# Substitutions in a minibinder against a Rieske domain-containing protein

The target was a Rieske domain-containing protein from Chloroflexota, and the sequence used may represent a single domain of it.

Target sequence: MSAFVGVARVSDFREGKIRRCFIEGREIGVVLWRGRFYAFSNRCPHADFQLHFGYVEDDKVHCPIHYAEFEIDSGRAVYGPWGVGDLPVYAVRVEGEEVQVALGDVGQA

The site spanned loops, strands and a short helical stretch, combining aromatic and other nonpolar side chains with charged ones. An 81-residue minibinder met it through its first and third helices.

Starting binder sequence: SKEAKRLLRKAQKTSDAFQEVLAELKLNGESEEAQKIARKALKAAKKFVRKLEAGEYTKDDIREHISELRGFKEELEEALQ

Predicted complex (target, then binder):
């Protein structure tokens, strides 16, 4: 079981710019997109490439080296040149001016 | 075409990504070996952008480019250990 952990302030984000954050040694990507915050693994499931070097367009997270695309809310892979695993996603909330992420129960297995 | 423009945009974003990688490596004081690998990846990314701008590419070219970039990422990870 994981608690919400503060990772950045709301004012630290620019629309569509993925920030790399660390929670318990895991790399987590966090982004502000169309008024909402999203959190996901900062590592692309195919190439293990850091997604904070990628980008968000059309409600999708884009990996810049495989051209993979993942739905920003579900992490479901929707495009890629080879079989593409889904991007792990995490709960995010805002408390005051603090953006917080919970890794959830999936990481305990 | 619309697909050609989309592909070019993706290739330009790859170039931007490796510029950011190189900048981060420099900021963190990483080895010259790691920085050289990132510069090679950036050069390959920029070369592919020029190939797409010329309109002379195939699906095999795209696959080979993606494979090349994966190779650079693997070399970089090894250099950073």
């Amino acid at each position: 079981m994981s608690a919400f952990v503060g990772v950045a302030r709301v004012s630290d984000f620019r629309e569509g710019k993925i920030r790399r954050c660390f929670i318990e040694g895991r790399e987590i990507g966090v982004v502000l997109w169309r008024g909402r915050f999203y959190a996901f693994s900062n590592r692309c499931p195919h190439a293990d490439f850091q997604l904070h070097f990628g980008y968000v367009e059309d409600d999708k997270v884009h990996c810049p080296i495989h051209y993979a695309e993942f739905e920003i809310d579900s992490g479901r892979a929707v495009y890629g040149p080879w079989g593409v695993g889904d991007l792990p996603v995490y709960a995010v909330r805002v408390e005051g001016e603090e953006v917080q992420v919970a890794l959830g129960d999936v990481g305990q297995a | 075409s619309k697909e050609a423009k989309r592909l070019l945009r993706k290739a330009q974003k790859t170039s931007d990504a490796f510029q950011e990688v190189l900048a981060e490596l420099k900021l963190n004081g990483e080895s010259e070996e790691a920085q050289k690998i990132a510069r090679k990846a950036l050069k390959a990314a920029k070369k592919f952008v020029r190939k797409l701008e010329a309109g002379e590419y195939t699906k095999d070219d795209i696959r080979e480019h993606i494979s090349e970039l994966r190779g650079f990422k693997e070399e970089l990870e090894e250099a950073l250990q």

All structures and effects were derived by computation, and none was measured experimentally. Each design was made from the best one so far, termed the working design.

## 1. L7K and K73A

Binder L7, in helix 1, rested on target Y67. K73, in helix 3, lay against target D48, F49 and I65, forming a salt bridge with D48 and a hydrogen bond to the A47 backbone. Next to the starting design, the variant was predicted to bind far worse and was discarded. K7 found no stable partner, and A73 retained only target F49. Lost packing, lost polar bonds or both probably accounted for the decline.

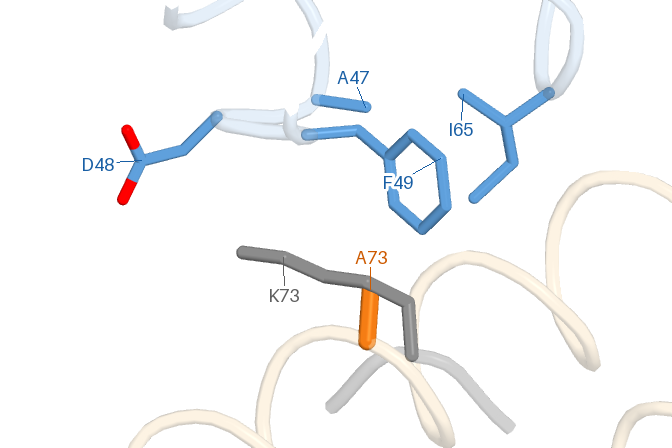
K73A near target A47, D48, F49 and I65, with the old side chain in gray, the new one in orange and target residues in blue. Throughout, dashed lines are the polar contacts of just the one model drawn; the text goes by what most predictions agree on, which may be fewer bonds.

## 2. K10H

Binder K10, in helix 1, lay against target Y67 and formed a salt bridge with target E69. Taken alone, K10H was expected to weaken binding greatly, so lysine stayed. Histidine still touched both residues, but a hydrogen bond replaced the salt bridge. A shorter, mostly neutral side chain was probably a poor substitute for lysine's reach and charge.

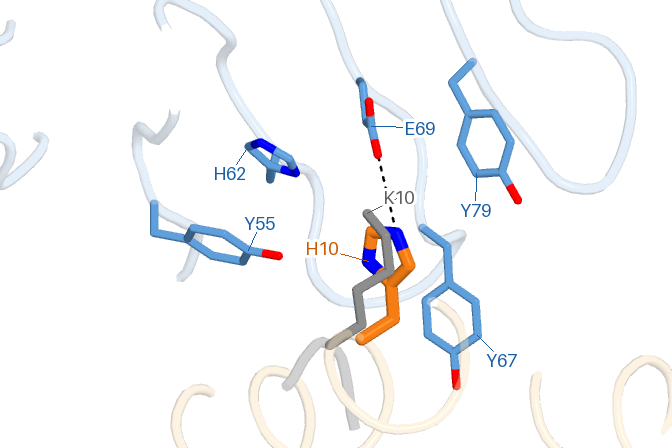
K10H among target Y55, H62, Y67, E69 and Y79.

## 3. R6H and H65F

Binder R6, in helix 1, formed a salt bridge with target E69, while binder H65, in helix 3, only grazed target Y67. The pair was classified computationally as strongly affinity-reducing and was dropped. H6 scarcely reached target E69, and F65 remained peripheral. The lost salt bridge was the likelier cause, although neither substitution was tested separately.

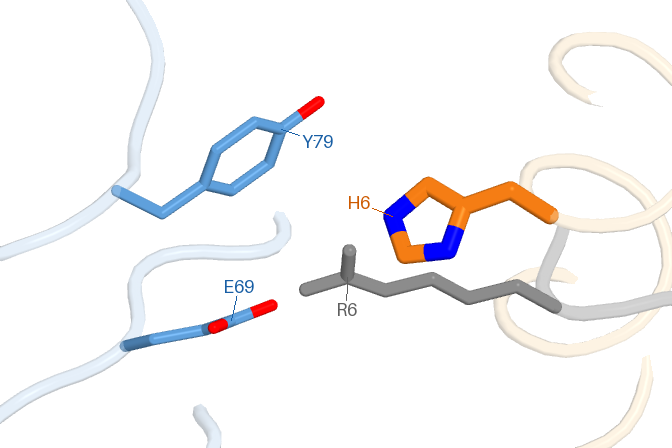
R6H near target E69 and Y79.

## 4. K10I

Isoleucine replaced the binder lysine that contacted target Y67 and E69. Compared with the working design, the variant was predicted to bind far less well and was rejected. No reliable binding arrangement emerged, so its contacts could not be assigned. As with histidine, the result suggested a need for positive charge near target E69.

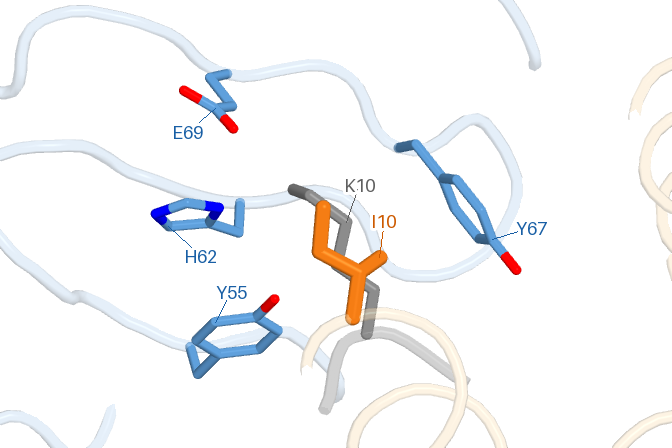
K10I with target Y55, H62, Y67 and E69.

## 5. R9H and R70Q

Binder R9, in helix 1, lay against target E57 in a salt bridge, and R70, in helix 3, leaned on target H66. Taken together, the substitutions were expected to tighten binding, and both entered the working design. H9 stayed against target E57 with a hydrogen bond, while Q70 hydrogen-bonded to target H66. Binder T14 gained packing with target P64, whereas binder F18 lost contact with target F49. Shorter polar side chains may have fitted better than the arginines, but their separate contributions were unresolved.

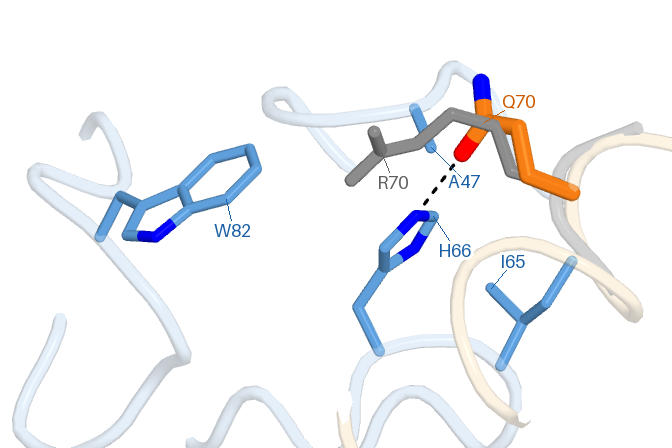
R70Q near target A47, I65, H66 and W82.

## 6. A17R and E24D

In binder helix 1, A17 sat against target F53 and P64, while E24 touched F53 and formed a salt bridge with target R20. The prediction classed this pair as strongly affinity-reducing, and it was set aside. R17 touched target F53 and bonded to its backbone but lost P64, and D24 made no lasting contact. The salt bridges from binder E20 to target K17 and from binder E77 to target R43 also disappeared. Arginine may have crowded a close fit, while aspartate was probably too short to reach its partner.

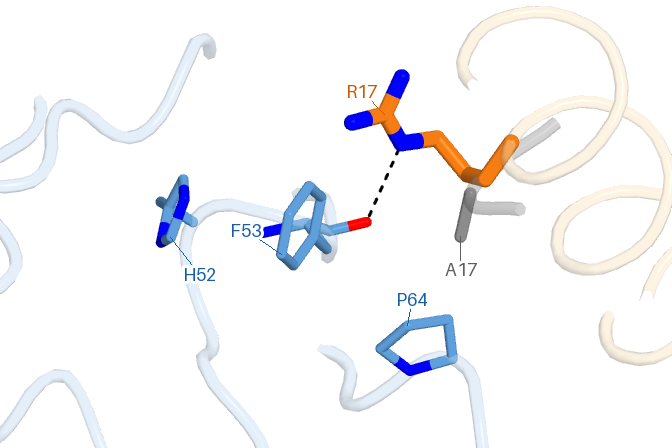
A17R beside target H52, F53 and P64.

## 7. R63Y

Binder R63, in helix 3, rested on target W82. The variant was predicted to bind about as well as the working design, which was retained. Tyrosine lay against target P81 instead, apparently exchanging one peripheral contact for another of similar value.

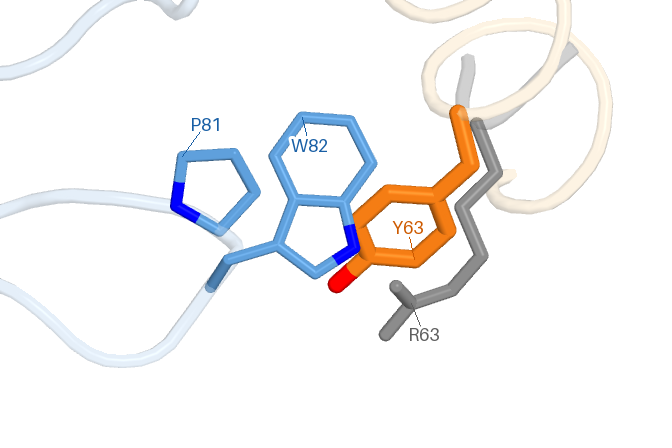
R63Y beside target P81 and W82.

## 8. K10I and E24I

Binder K10 now touched target Y79 as well as Y67 and E69, and binder E24 engaged target R20 and F53. In combination, the substitutions were expected to loosen binding greatly, and neither was kept. The complex could not be modelled reliably. Isoleucine could form neither salt bridge, but K10I had already fared poorly alone, leaving the effect of E24I unknown.

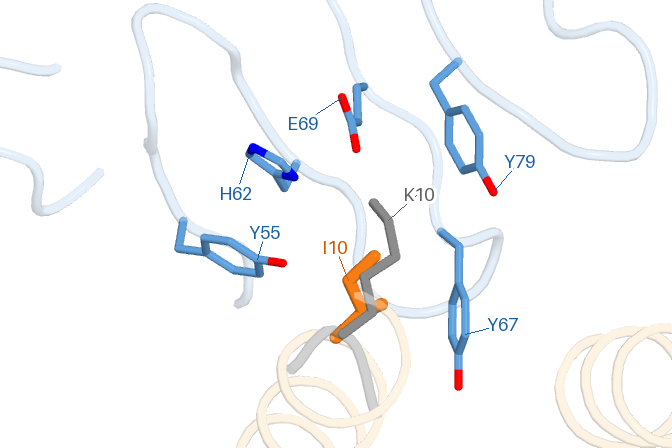
K10I among target Y55, H62, Y67, E69 and Y79.

## 9. E20R

Binder E20, in helix 1, formed a salt bridge with target K17 and lay against target F53. The substitution was computed to be roughly affinity-neutral and was not adopted. The new arginine kept the F53 contact and hydrogen-bonded to the backbone of target F53 and G54. Binder F18 also regained target F49, and binder E24 bonded to target H52. These gains plausibly offset the lost salt bridge.

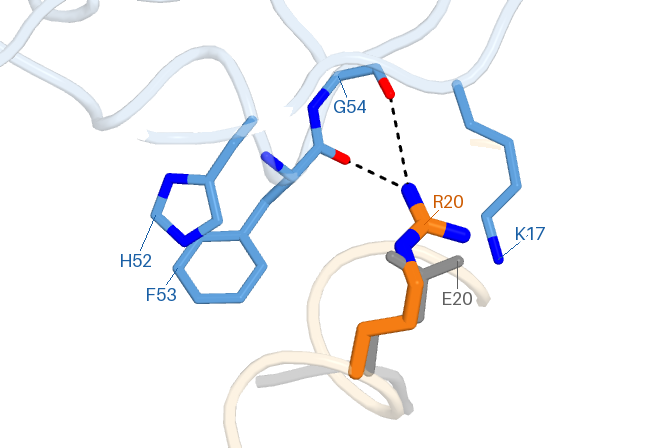
E20R near target K17, H52, F53 and G54.

## 10. K10E and E77M

Binder K10 contacted target Y67, Y79 and E69. Binder E77, in helix 3, formed a salt bridge with target R43 but lay near the like-charged target D48. Relative to the working design, predicted binding was far worse, and the variant was discarded. No dependable placement of the binder was found. E10 probably repelled target E69, although E77M may also have contributed.

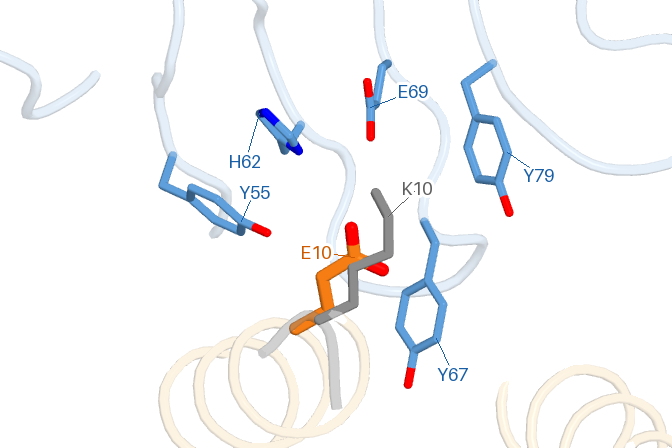
K10E with target Y55, H62, Y67, E69 and Y79.

## 11. A17M and E77D

Binder A17 touched target F53 and P64, and binder E77 lay near target R43 and D48. Taken together, the substitutions were expected to weaken binding and were not retained. M17 contacted target F49 and P64 but not F53, and D77 had no persistent partner. Binder E24 also lost target R20 and F53, suggesting that the bulkier methionine displaced this part of helix 1.

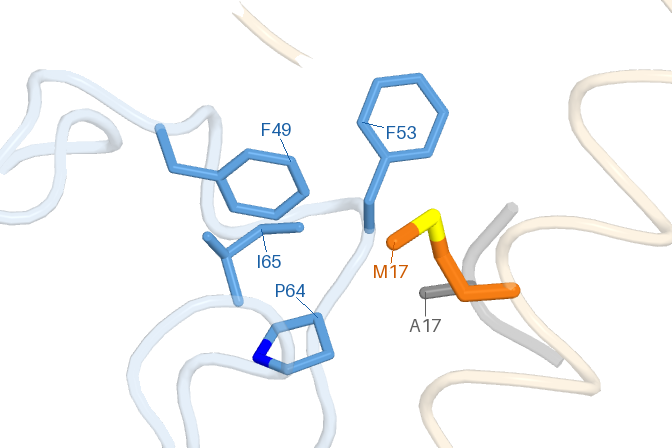
A17M among target F49, F53, P64 and I65.

## 12. A17E and Q70R

Binder A17 sat against target F53 and P64, while binder Q70 hydrogen-bonded to target H66. The modelled effect was classified as strongly affinity-reducing, and the pair was rejected. The binder's position was too uncertain to assign contacts. Because the starting design had accommodated R70, the likelier cause was a larger, charged residue at position 17 facing a nonpolar surface.

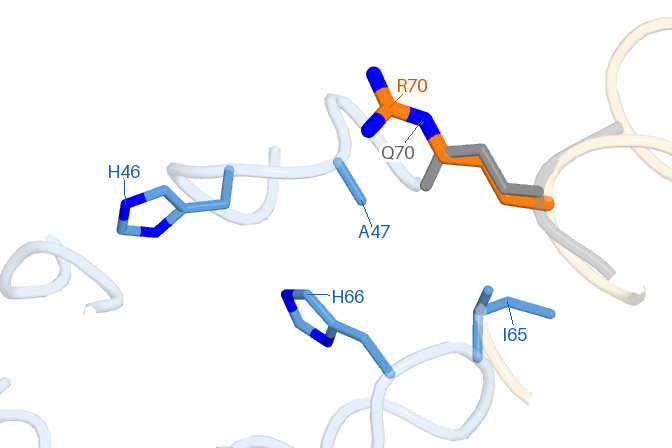
Q70R near target H46, A47, I65 and H66.

## 13. L7V and T14Y

In binder helix 1, L7 rested on target Y67, and T14 touched target P64 and hydrogen-bonded to its backbone. Next to the working design, the variant was predicted to bind far worse and was dropped. It gave no trustworthy bound structure. Tyrosine may have been too large for threonine's place, and valine may have fallen short of target Y67.

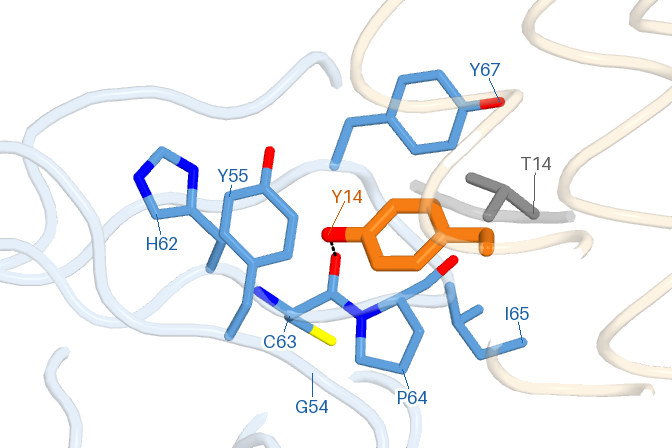
T14Y with nearby target residues, including Y55, H62, P64 and Y67.

## 14. I66F and L69I

In helix 3, binder I66 lay against target H66, and binder L69 against target I65. Jointly, the substitutions were expected to strengthen binding, and both were carried forward. F66 contacted target H66 and Y67 and made a backbone hydrogen bond to H66, while I69 kept its contact with target I65. Binder Q70 gained packing with target H66, though some contacts elsewhere were lost. The broader phenylalanine ring plausibly suited the two target rings, but its effect was not separated from that of L69I.

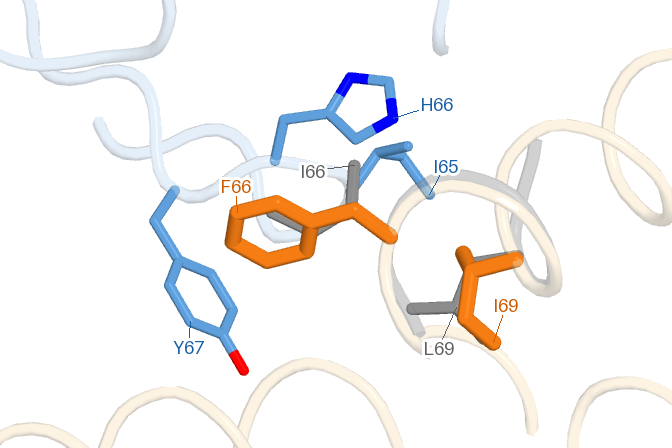
I66F and L69I beside target I65, H66 and Y67.

## 15. E77D

In the current working design, binder E77 remained near target D48 but no longer paired with target R43. The substitution was classed as affinity-enhancing in the prediction and joined the working design. D77 made no stable contact, so the shorter side chain probably relieved repulsion from target D48. This also pointed to A17M as the liability in design 11, although the background differed.

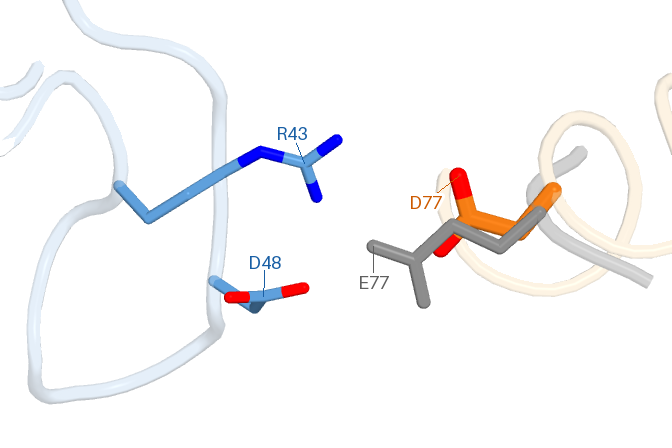
E77D near target R43 and D48.

## 16. A11M and V21A

In binder helix 1, A11 only brushed target Y67, and V21 rested on target F53. Against the working design, computed binding was far weaker, and the variant was set aside. No well-defined complex was obtained. Alanine may have left target F53 poorly covered, or methionine may have crowded target Y67.

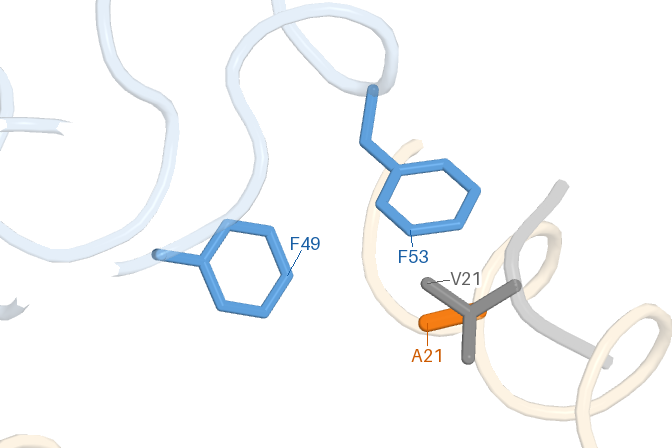
V21A beside target F49 and F53.

## 17. K13F and E24Q

In binder helix 1, K13 lay against target Y55 and formed a salt bridge with target E57, while E24 engaged target R20, H52 and F53. Taken together, the substitutions were expected to reduce affinity sharply and were rejected. F13 and Q24 kept their packing against target Y55 and F53, respectively, but both salt bridges and the hydrogen bond to H52 vanished. Packing alone appeared insufficient at one or both positions.

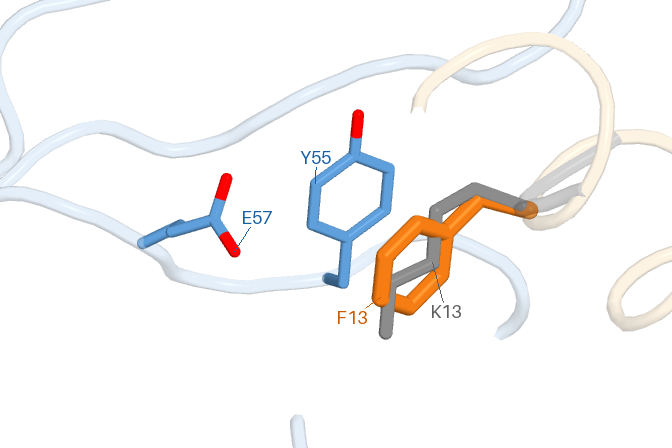
K13F beside target Y55 and E57.

## Final design and target preferences

Design 15 was the best overall, carrying R9H, I66F, L69I, R70Q and E77D. It was predicted to bind far better than the starting design, with a confidently modelled interface.

Final binder sequence: SKEAKRLLHKAQKTSDAFQEVLAELKLNGESEEAQKIARKALKAAKKFVRKLEAGEYTKDDIREHFSEIQGFKEELDEALQ

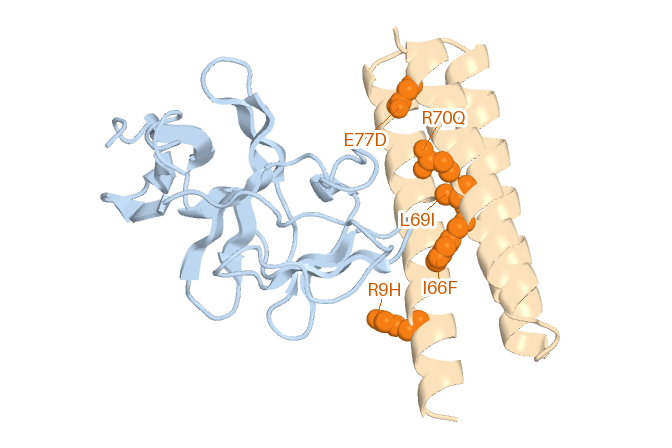
The final complex, with the target in pale blue, the binder in pale orange and side chains that differ from the start as orange spheres.

The predictions favored a close-fitting, largely nonpolar center. On binder helix 1, this meant small residues at T14 and A17 beside target P64, and hydrophobic L7, F18 and V21 against target Y67, F49, I65 and F53. On helix 3, they favored aromatic F66 together with aliphatic I69 against target I65, H66 and Y67.

Around this center, they favored long side chains of complementary charge, most clearly binder K10 opposite target E69. Paired substitutions gave less direct support for keeping binder R6, K13, E24 and K73 near target E69, E57, R20 and D48, respectively. Polar H9 and Q70 were favored as a pair, while binder positions 20 and 63 each tolerated the one alternative tried.

The predictions disfavored designs that enlarged binder positions 14 or 17, replaced the hydrophobic residues at 7 or 21 with smaller or charged ones, or removed the positive charge at 10. At position 77, once the salt bridge to target R43 was absent, they preferred a shorter side chain that kept its negative charge away from target D48.